The target is a LAGLIDADG endonuclease from sordariomyceta, or possibly one domain of it.

Target sequence: MQLKEHLTLEGLQKIINIKATLNFGLSEELQLMFPETIPVPRPLALNEGRETLEIPHSQWIAGFASAEGSFSVSLDKDIFKSLLFKITQHKIDEVLLTAIREYFNCGYCYLRKKENVIDFKTTKFSEINEIIIPFFINNPILGVKSLDFNDWCLVSEIVKKGEHKSEKGTLKIREIQRGMNRGRSKKIVS

Starting minibinder sequence: SREREERIVRNYLGNFIWLRRHGFERPAERVFDILIEAAREDRELAEAIRELLERAGGISFEEFARRYFSGDEELVERYVREFERALQ

Folding the sequences together gives this model.
Amino acid sequence: MQLKEHLTLEGLQKIINIKATLNFGLSEELQLMFPETIPVPRPLALNEGRETLEIPHSQWIAGFASAEGSFSVSLDKDIFKSLLFKITQHKIDEVLLTAIREYFNCGYCYLRKKENVIDFKTTKFSEINEIIIPFFINNPILGVKSLDFNDWCLVSEIVKKGEHKSEKGTLKIREIQRGMNRGRSKKIVS
Amino acid sequence: SREREERIVRNYLGNFIWLRRHGFERPAERVFDILIEAAREDRELAEAIRELLERAGGISFEEFARRYFSGDEELVERYVREFERALQ
Repeated sequence: MQLKEHLTLEGLQKIINIKATLNFGLSEELQLMFPETIPVPRPLALNEGRETLEIPHSQWIAGFASAEGSFSVSLDKDIFKSLLFKITQHKIDEVLLTAIREYFNCGYCYLRKKENVIDFKTTKFSEINEIIIPFFINNPILGVKSLDFNDWCLVSEIVKKGEHKSEKGTLKIREIQRGMNRGRSKKIVS
Repeated sequence: SREREERIVRNYLGNFIWLRRHGFERPAERVFDILIEAAREDRELAEAIRELLERAGGISFEEFARRYFSGDEELVERYVREFERALQ
């Protein structure tokens, strides 16, 4: 009894085929194109509007989160304060950021009224170390932003070891943060 | 191996299509623009896009761009130009 048929290749293929018959479009073609790497999708809600958006798994959001996410190191008087992961969008897309917060199950959304934008933010170290970093390790980031992510991860390791409280750790974090802030070339020279 | 590029392309194009289906046009355009900008500087990524579109529906990049950006000929032309340059 312990083996569930929904985990079989045939069961997953049936789910993909049902989506193909309900939705004729390129998303169905993408799913059919890679049958060997079958995600475990949930059927989308039939009345899925912006108010009822549900993200079934990482594939449905990984591109957006990679494209729009930003990684920064916050210092207070040159002493480590926090890591920050942030996504900013126009307020009309609040439903999308709310869905992202629900998917990650961490962070919060904040409306900046003067700018008509909404931010998704997380600064809690446990959330960053246990949720955000693993997510982007499994969903690679394109371009110059990947360098910021790598530096961000280096700072996370210093903090994880408690070394951010030492003089050596503080200096290392400052050096990394300054490298991020000097502005990376708009092109990666490699 | 092209596994990394293929995963990236699946994530970005899949997410683009999903965002468009749900009416998030600006976020979708942003995702697509970032993918094409990266592909402009990364021939392996550009090839992965072309191969995925051929396998998914036997369509060219231009056919894909025209399907999703049909109301904006200048944008379509920019995407196509950047993509074709990346494949040189």

Every structure and binding effect described here is a computational prediction, not a measurement.

## Gly57Leu

Consider Gly57Leu, in the binder's third helix, where the glycine makes no steady contact with the target. Relative to the starting design, predicted affinity rises, and this variant becomes the baseline.

Leu57 lies against target Glu29 and Leu32. The binder also shifts, so that Arg67 forms a salt bridge and Tyr68 a hydrogen bond with Glu29, while Arg10 bonds to the backbone of target Met33. The gain probably reflects both the added surface and this repositioning.

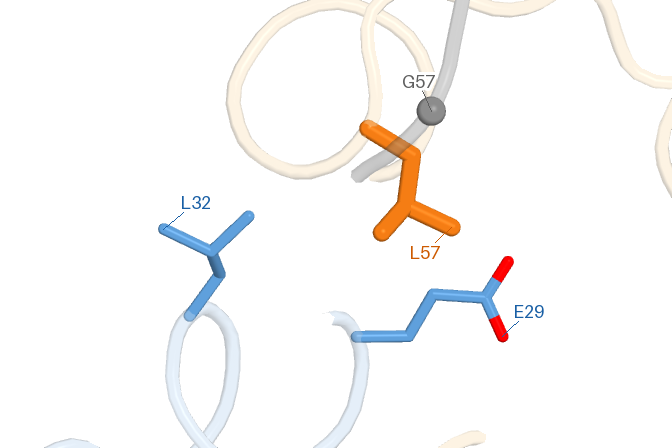
Gly57Leu beside target Glu29 and Leu32, with the old residue in gray, the new in orange and target residues in blue. Dashes in these pictures mark polar contacts in a single prediction; only those that persist from model to model count as bonds in the text.

## Ile34Ser

Ile34, in the second helix, rests on target Ala67. Introduce Ile34Ser and what you get is a decline in predicted binding.

Serine still reaches Ala67, but the binder moves and its first helix loses contacts with target Ile61, Asn139 and Pro140. The bulkier, hydrophobic isoleucine probably helps seat the binder, and it stays.

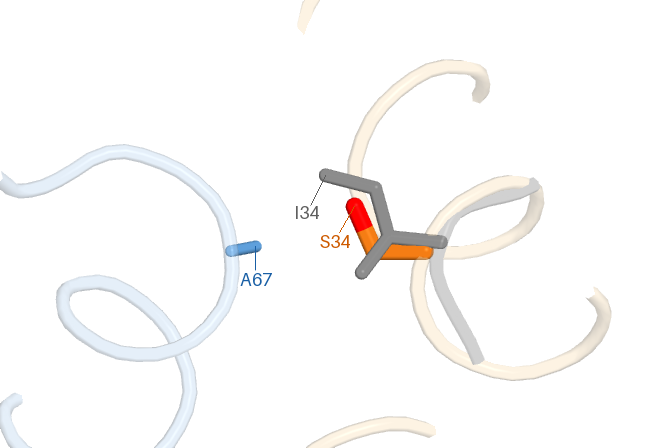
Ile34Ser near target Ala67, with the old binder laid onto the new pose.

## Leu19Lys

Leu19, in the first helix, sits against target Phe64 and Leu96. Predicted binding with Leu19Lys worsens sharply.

Lysine keeps Phe64 but loses Leu96, and the shifted binder gives up hydrogen bonds to target Asn139 and Gly63. A charged group is likely costly in so hydrophobic a patch.

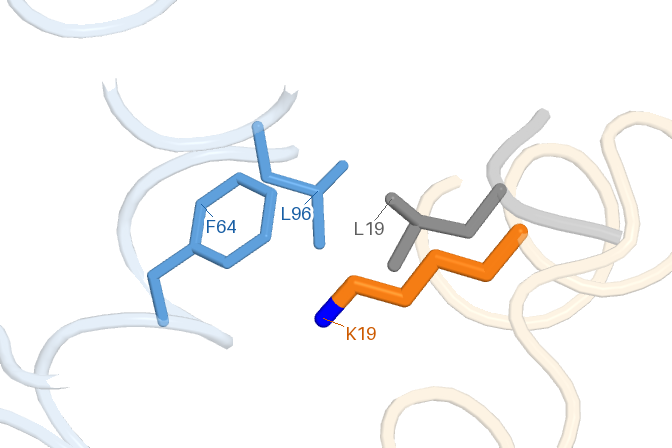
Leu19Lys with target Phe64 and Leu96.

## His22Gln

His22 ends the first helix and, in the baseline, touches target Pro41. Our calculations indicate that His22Gln favors complex formation, and it is carried forward.

The glutamine meets target Pro43 and hydrogen-bonds to the backbone of Leu44. A flexible amide may reach the exposed backbone of this loop more easily than a rigid ring does.

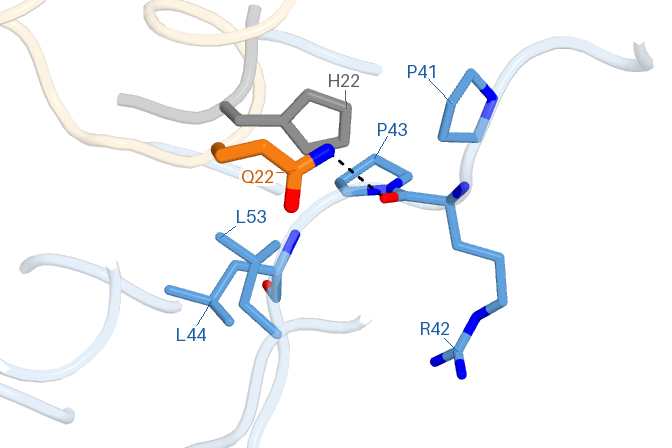
His22Gln beside target Pro41, Arg42, Pro43, Leu44 and Leu53.

## Ile17Val

Ile17, in the first helix, contacts target Leu30 and Met33. The Ile17Val change is predicted to be neutral for binding, so the baseline stands.

Valine, shorter by one carbon, keeps Leu30 and lets go of Met33. That extra reach apparently contributes little.

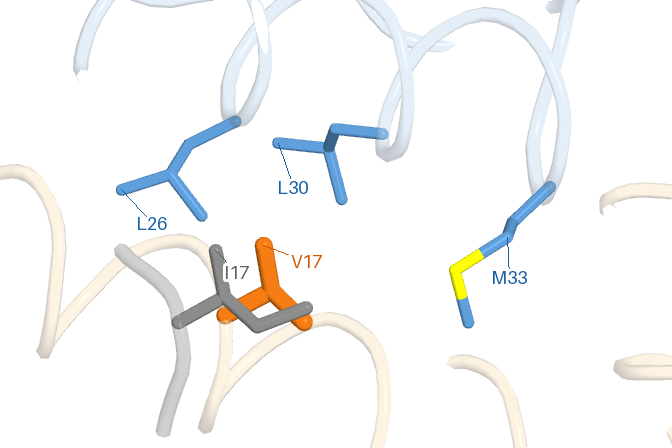
Ile17Val with target Leu26, Leu30 and Met33.

## Asn15Asp

Consider Asn15Asp. The asparagine, in the first helix, hydrogen-bonds to the backbone of target Trp60, Gly63 and Phe64 and also touches Ile61. Relative to the baseline, predicted affinity falls steeply.

The variant cannot be placed on the target with confidence. Aspartate has nearly the same shape, so the likely trouble is chemical: it cannot donate a side-chain hydrogen bond, and it would press a negative charge against the target's backbone.

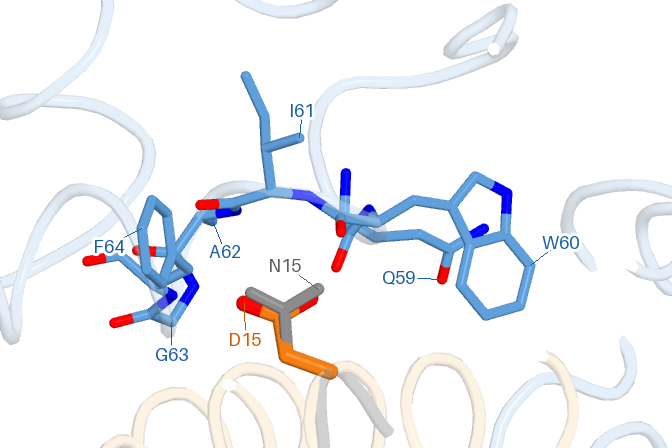
Asn15Asp, with the variant laid onto the earlier design's pose beside target Gln59 through Phe64.

## Tyr12Asp

Tyr12, also in the first helix, spreads across target Gly63, Ser66, Ala67 and Leu142. Introduce Tyr12Asp and you get a large drop in predicted binding.

No reliable binding arrangement emerges. A short, charged side chain presumably cannot replace a ring covering this mostly nonpolar surface.

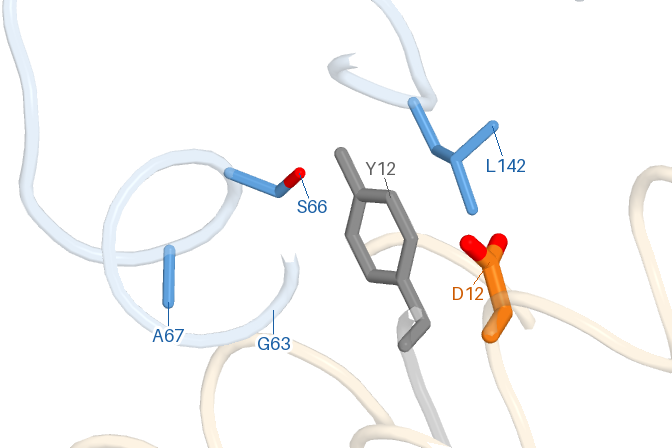
Tyr12Asp with target Gly63, Ser66, Ala67 and Leu142.

## Asn15Leu

Asn15Leu puts a hydrophobic residue where the binder's asparagine bonds to the backbone of target Trp60, Gly63 and Phe64. Modelled binding with this mutation becomes much worse.

Leucine touches those same residues, but the hydrogen bonds are gone. Binder Asn11 also trades target Ala62 and Asn139 for Gln59 and Trp60. Taken with the aspartate result, this suggests that the site needs an uncharged hydrogen-bonding group, and that filling the space is not enough.

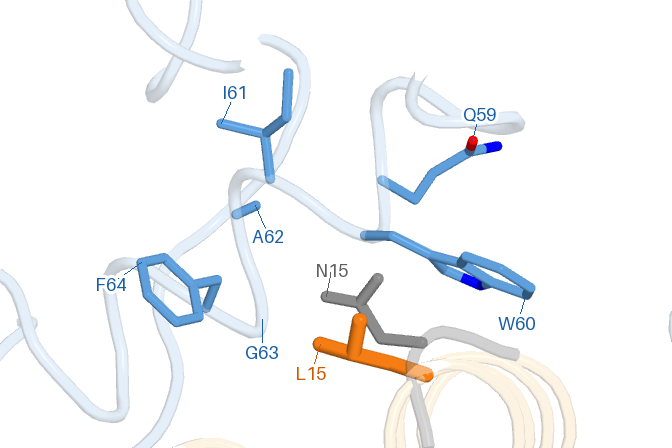
Asn15Leu beside target Gln59 through Phe64.

## Leu45Pro

Leu45, in the third helix, leans on target Leu142. Our calculations indicate that Leu45Pro strongly disfavors complex formation.

The binder's position becomes uncertain. Proline lacks the backbone NH that a helix uses for hydrogen bonding, so the damage may be to the binder's fold as much as to this contact.

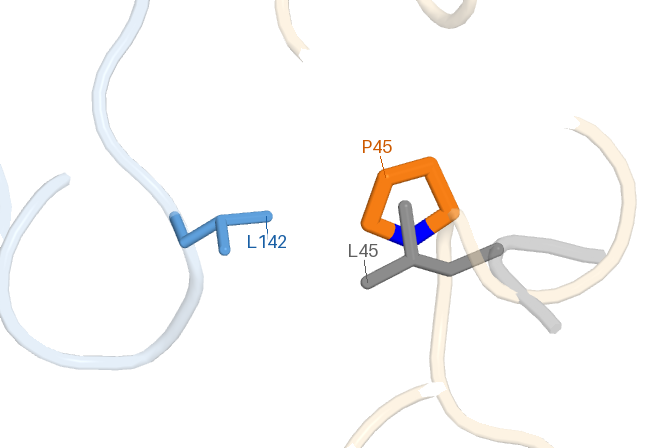
Leu45Pro near target Leu142, with the variant laid onto the earlier design's pose.

## Trp18Phe

Trp18, in the first helix, lies among target Pro41, Leu53 and Trp60. The Trp18Phe change is predicted to help binding, and it joins the baseline.

Phenylalanine keeps Pro41 and Trp60 and loses Leu53. The smaller ring may fit this hydrophobic spot more comfortably, though the contacts alone do not explain the gain.

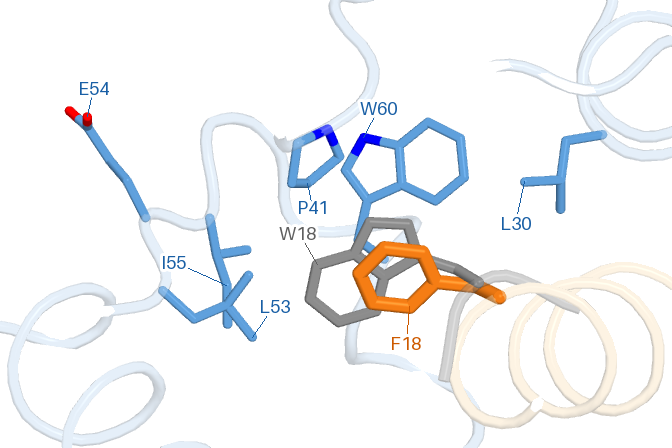
Trp18Phe among target Leu30, Pro41, Leu53, Glu54, Ile55 and Trp60.

## Arg30Asn

Consider Arg30Asn, in the second helix, where the arginine lies along target Glu68 and forms a salt bridge with it. Relative to the baseline, predicted affinity is greatly lowered.

Asparagine still hydrogen-bonds to Glu68, but the charge pairing is lost. The first helix also loses contacts with target Phe34, Ala62 and Gly63 while gaining others, including Ile188 and Val189. Arginine's length and charge probably help hold the binder in register.

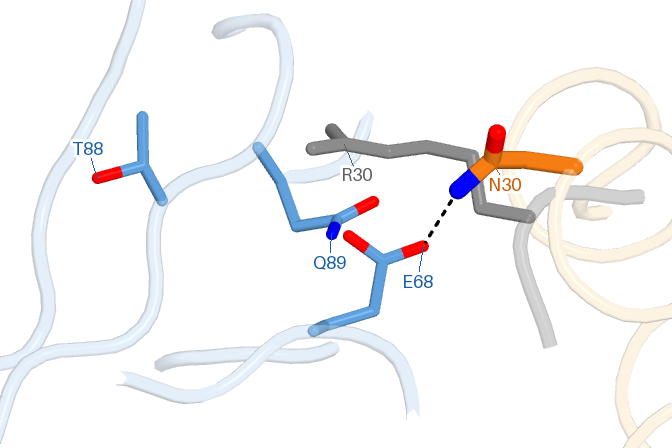
Arg30Asn with target Glu68, Thr88 and Gln89.

## Asn15Ser

In the current baseline, binder Asn15 bonds to the backbone of target Gln59, Ala62, Gly63 and Phe64. Introduce Asn15Ser and what you get is an improvement in predicted binding, so the serine is kept.

Its hydrogen bonds go to the backbone of Trp60, Gly63 and Phe64. Elsewhere, binder Gln22 gains target Leu53, while Phe18 loses Pro41 and Arg21 loses a salt bridge to Glu29. Serine offers the neutral hydrogen-bond donor that aspartate and leucine lack, and it may fit against the target helix more easily than the larger asparagine.

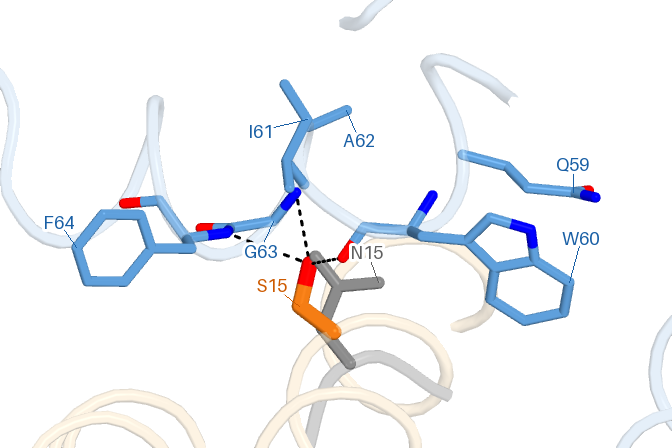
Asn15Ser beside target Gln59 through Phe64.

## Leu35Trp

Leu35, in the second helix, only grazes target Leu142. Predicted binding with Leu35Trp worsens markedly.

Tryptophan makes no more of that contact. Instead the binder shifts, Tyr12 loses its hydrogen bond to target Ser66, and Leu13 leaves target Met33. The large ring may disturb how the binder's own helices fit together.

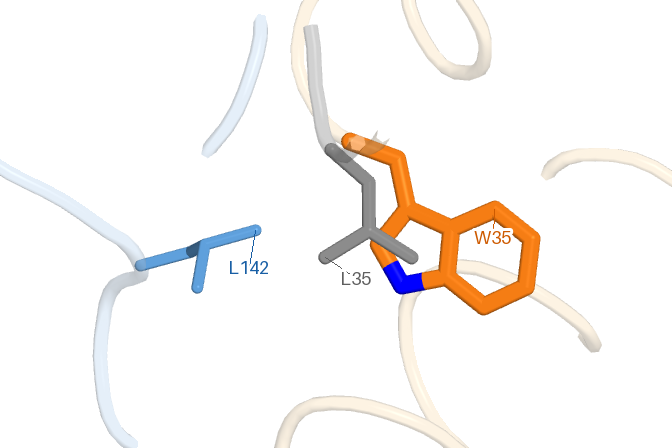
Leu35Trp near target Leu142.

## Arg26Ala

Arg26, early in the second helix, just brushes target His90. Our calculations indicate that Arg26Ala is neutral toward complex formation, and the baseline is unchanged.

Alanine has no steady partner on the target, while binder Gln22 and Arg30 pick up hydrogen bonds to target Pro41 and Gln89, respectively. Unlike Arg30, this arginine seems dispensable.

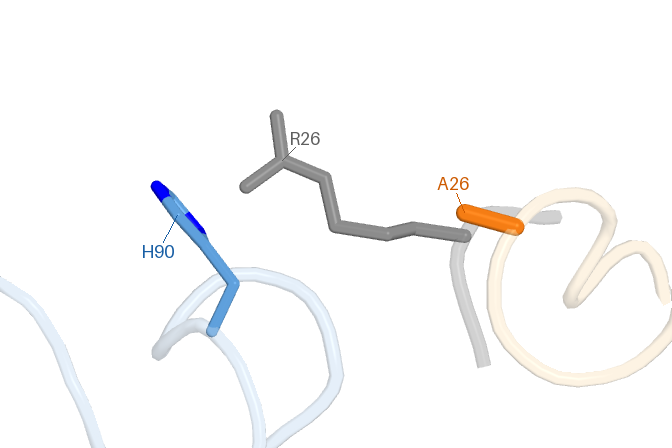
Arg26Ala near target His90.

## Gly23Met

Gly23, in the loop between the first two helices, has no lasting contact with the target. The Gly23Met change is predicted to hurt binding badly.

No dependable complex is found, and there is no lost glycine contact to blame. The turn may need backbone angles that glycine adopts easily, or may lack room for a side chain.

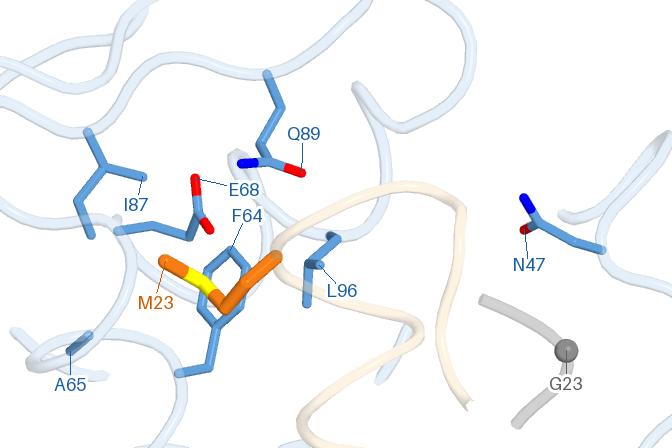
Gly23Met, with the variant laid onto the earlier design's pose near target residues including Phe64, Glu68 and Leu96.

## Arg67Glu

Consider Arg67Glu, in the fourth helix, which reverses the charge of a residue salt-bridged to target Glu29. Predicted affinity is neither clearly raised nor lowered, and the baseline keeps arginine.

The glutamate touches target Leu22 instead, and binder Leu13 loses target Met33. The salt bridge appears to be worth little, perhaps because water competes for it.

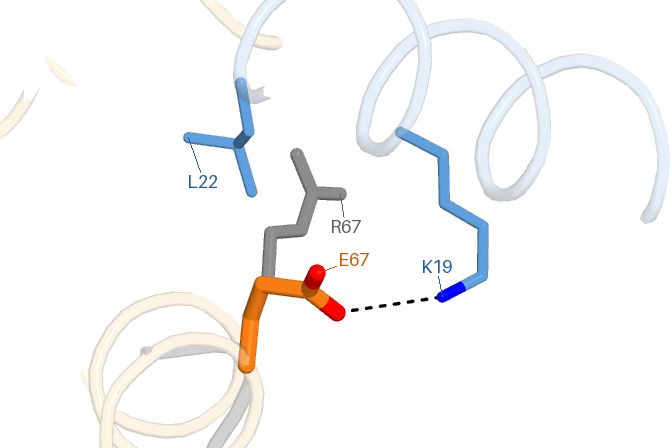
Arg67Glu near target Lys19 and Leu22, with the old binder laid onto the new pose.

## Phe24Leu

Phe24, in the loop after the first helix, contacts target Leu53, Val95 and Leu96. Introduce Phe24Leu and you get no real shift in predicted binding, so it is not adopted.

Leucine retains only Leu96, while binder Arg26 settles against target His90. A smaller hydrophobic side chain seems sufficient here.

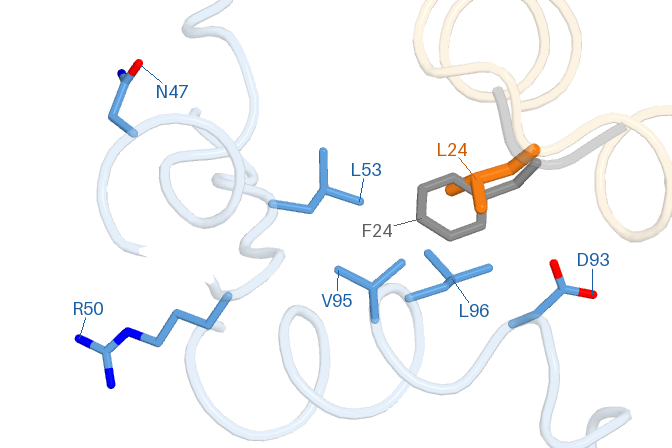
Phe24Leu among target Asn47, Arg50, Leu53, Asp93, Val95 and Leu96.

## Ile8Ala

Ile8, in the first helix, sits on target Pro140 and Leu142. Predicted binding with Ile8Ala holds, and the baseline remains as it was.

Alanine still touches both residues. Binder Arg4 moves its hydrogen bond from the target backbone at Ile141 to Ile137, and Tyr12 exchanges Ser66 for the backbone of Leu142. These adjustments may make up for the lost bulk.

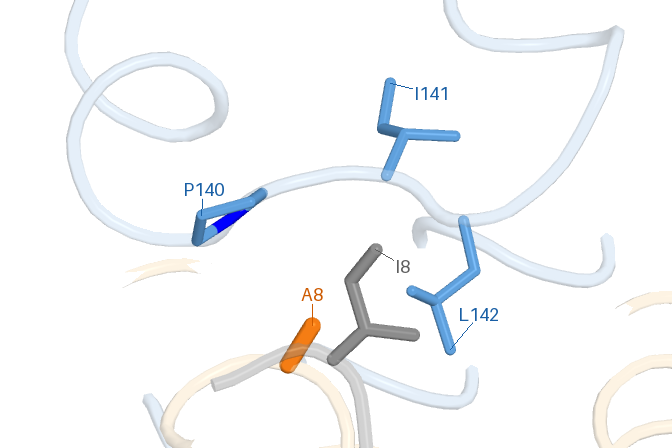
Ile8Ala with target Pro140, Ile141 and Leu142.

## What the target favors

The best design carries Asn15Ser + Trp18Phe + His22Gln + Gly57Leu. It has a confidently modelled interface and is predicted to bind far better than the starting design.

Final sequence: SREREERIVRNYLGSFIFLRRQGFERPAERVFDILIEAAREDRELAEAIRELLERALGISFEEFARRYFSGDEELVERYVREFERALQ

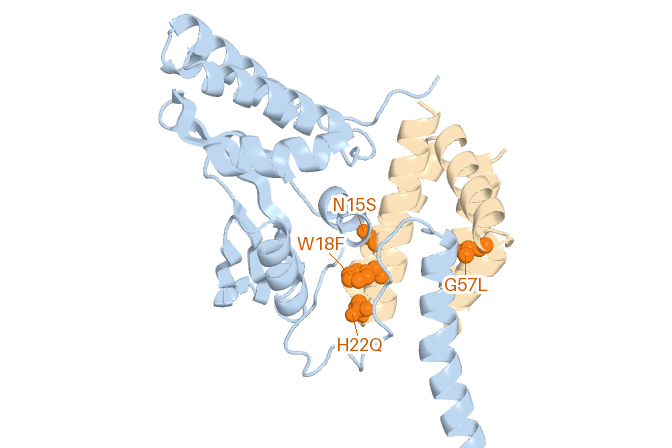
The final complex, with the target in pale blue, the binder in pale orange and side chains that differ from the start as orange spheres.

The predictions favor a binder whose first helix lies closely along the target from Trp60 to Ala67. Binder position 15 does best with a small, neutral hydrogen-bond donor facing the target backbone, serine ahead of asparagine. Around it, the favored residues supply nonpolar surface: Tyr12 over target Gly63, Ala67 and Leu142, Phe18 against Trp60, Leu19 against Phe64 and Leu96, and Ile34 on Ala67.

Further out, the models favor Arg30 paired with target Glu68, and Leu57 beside target Glu29. They also favor glutamine at 22, which in the final model bonds to target Arg50 rather than Leu44, so its exact partner is less certain. Binder positions 8, 17, 24, 26 and 67 each tolerate the one substitution tried.

The predictions argue against aspartate at 12 or 15, leucine at 15, lysine at 19, asparagine at 30 and serine at 34. They also warn against proline at 45, tryptophan at 35 and methionine in place of Gly23, where the likely risk is to the binder's own shape.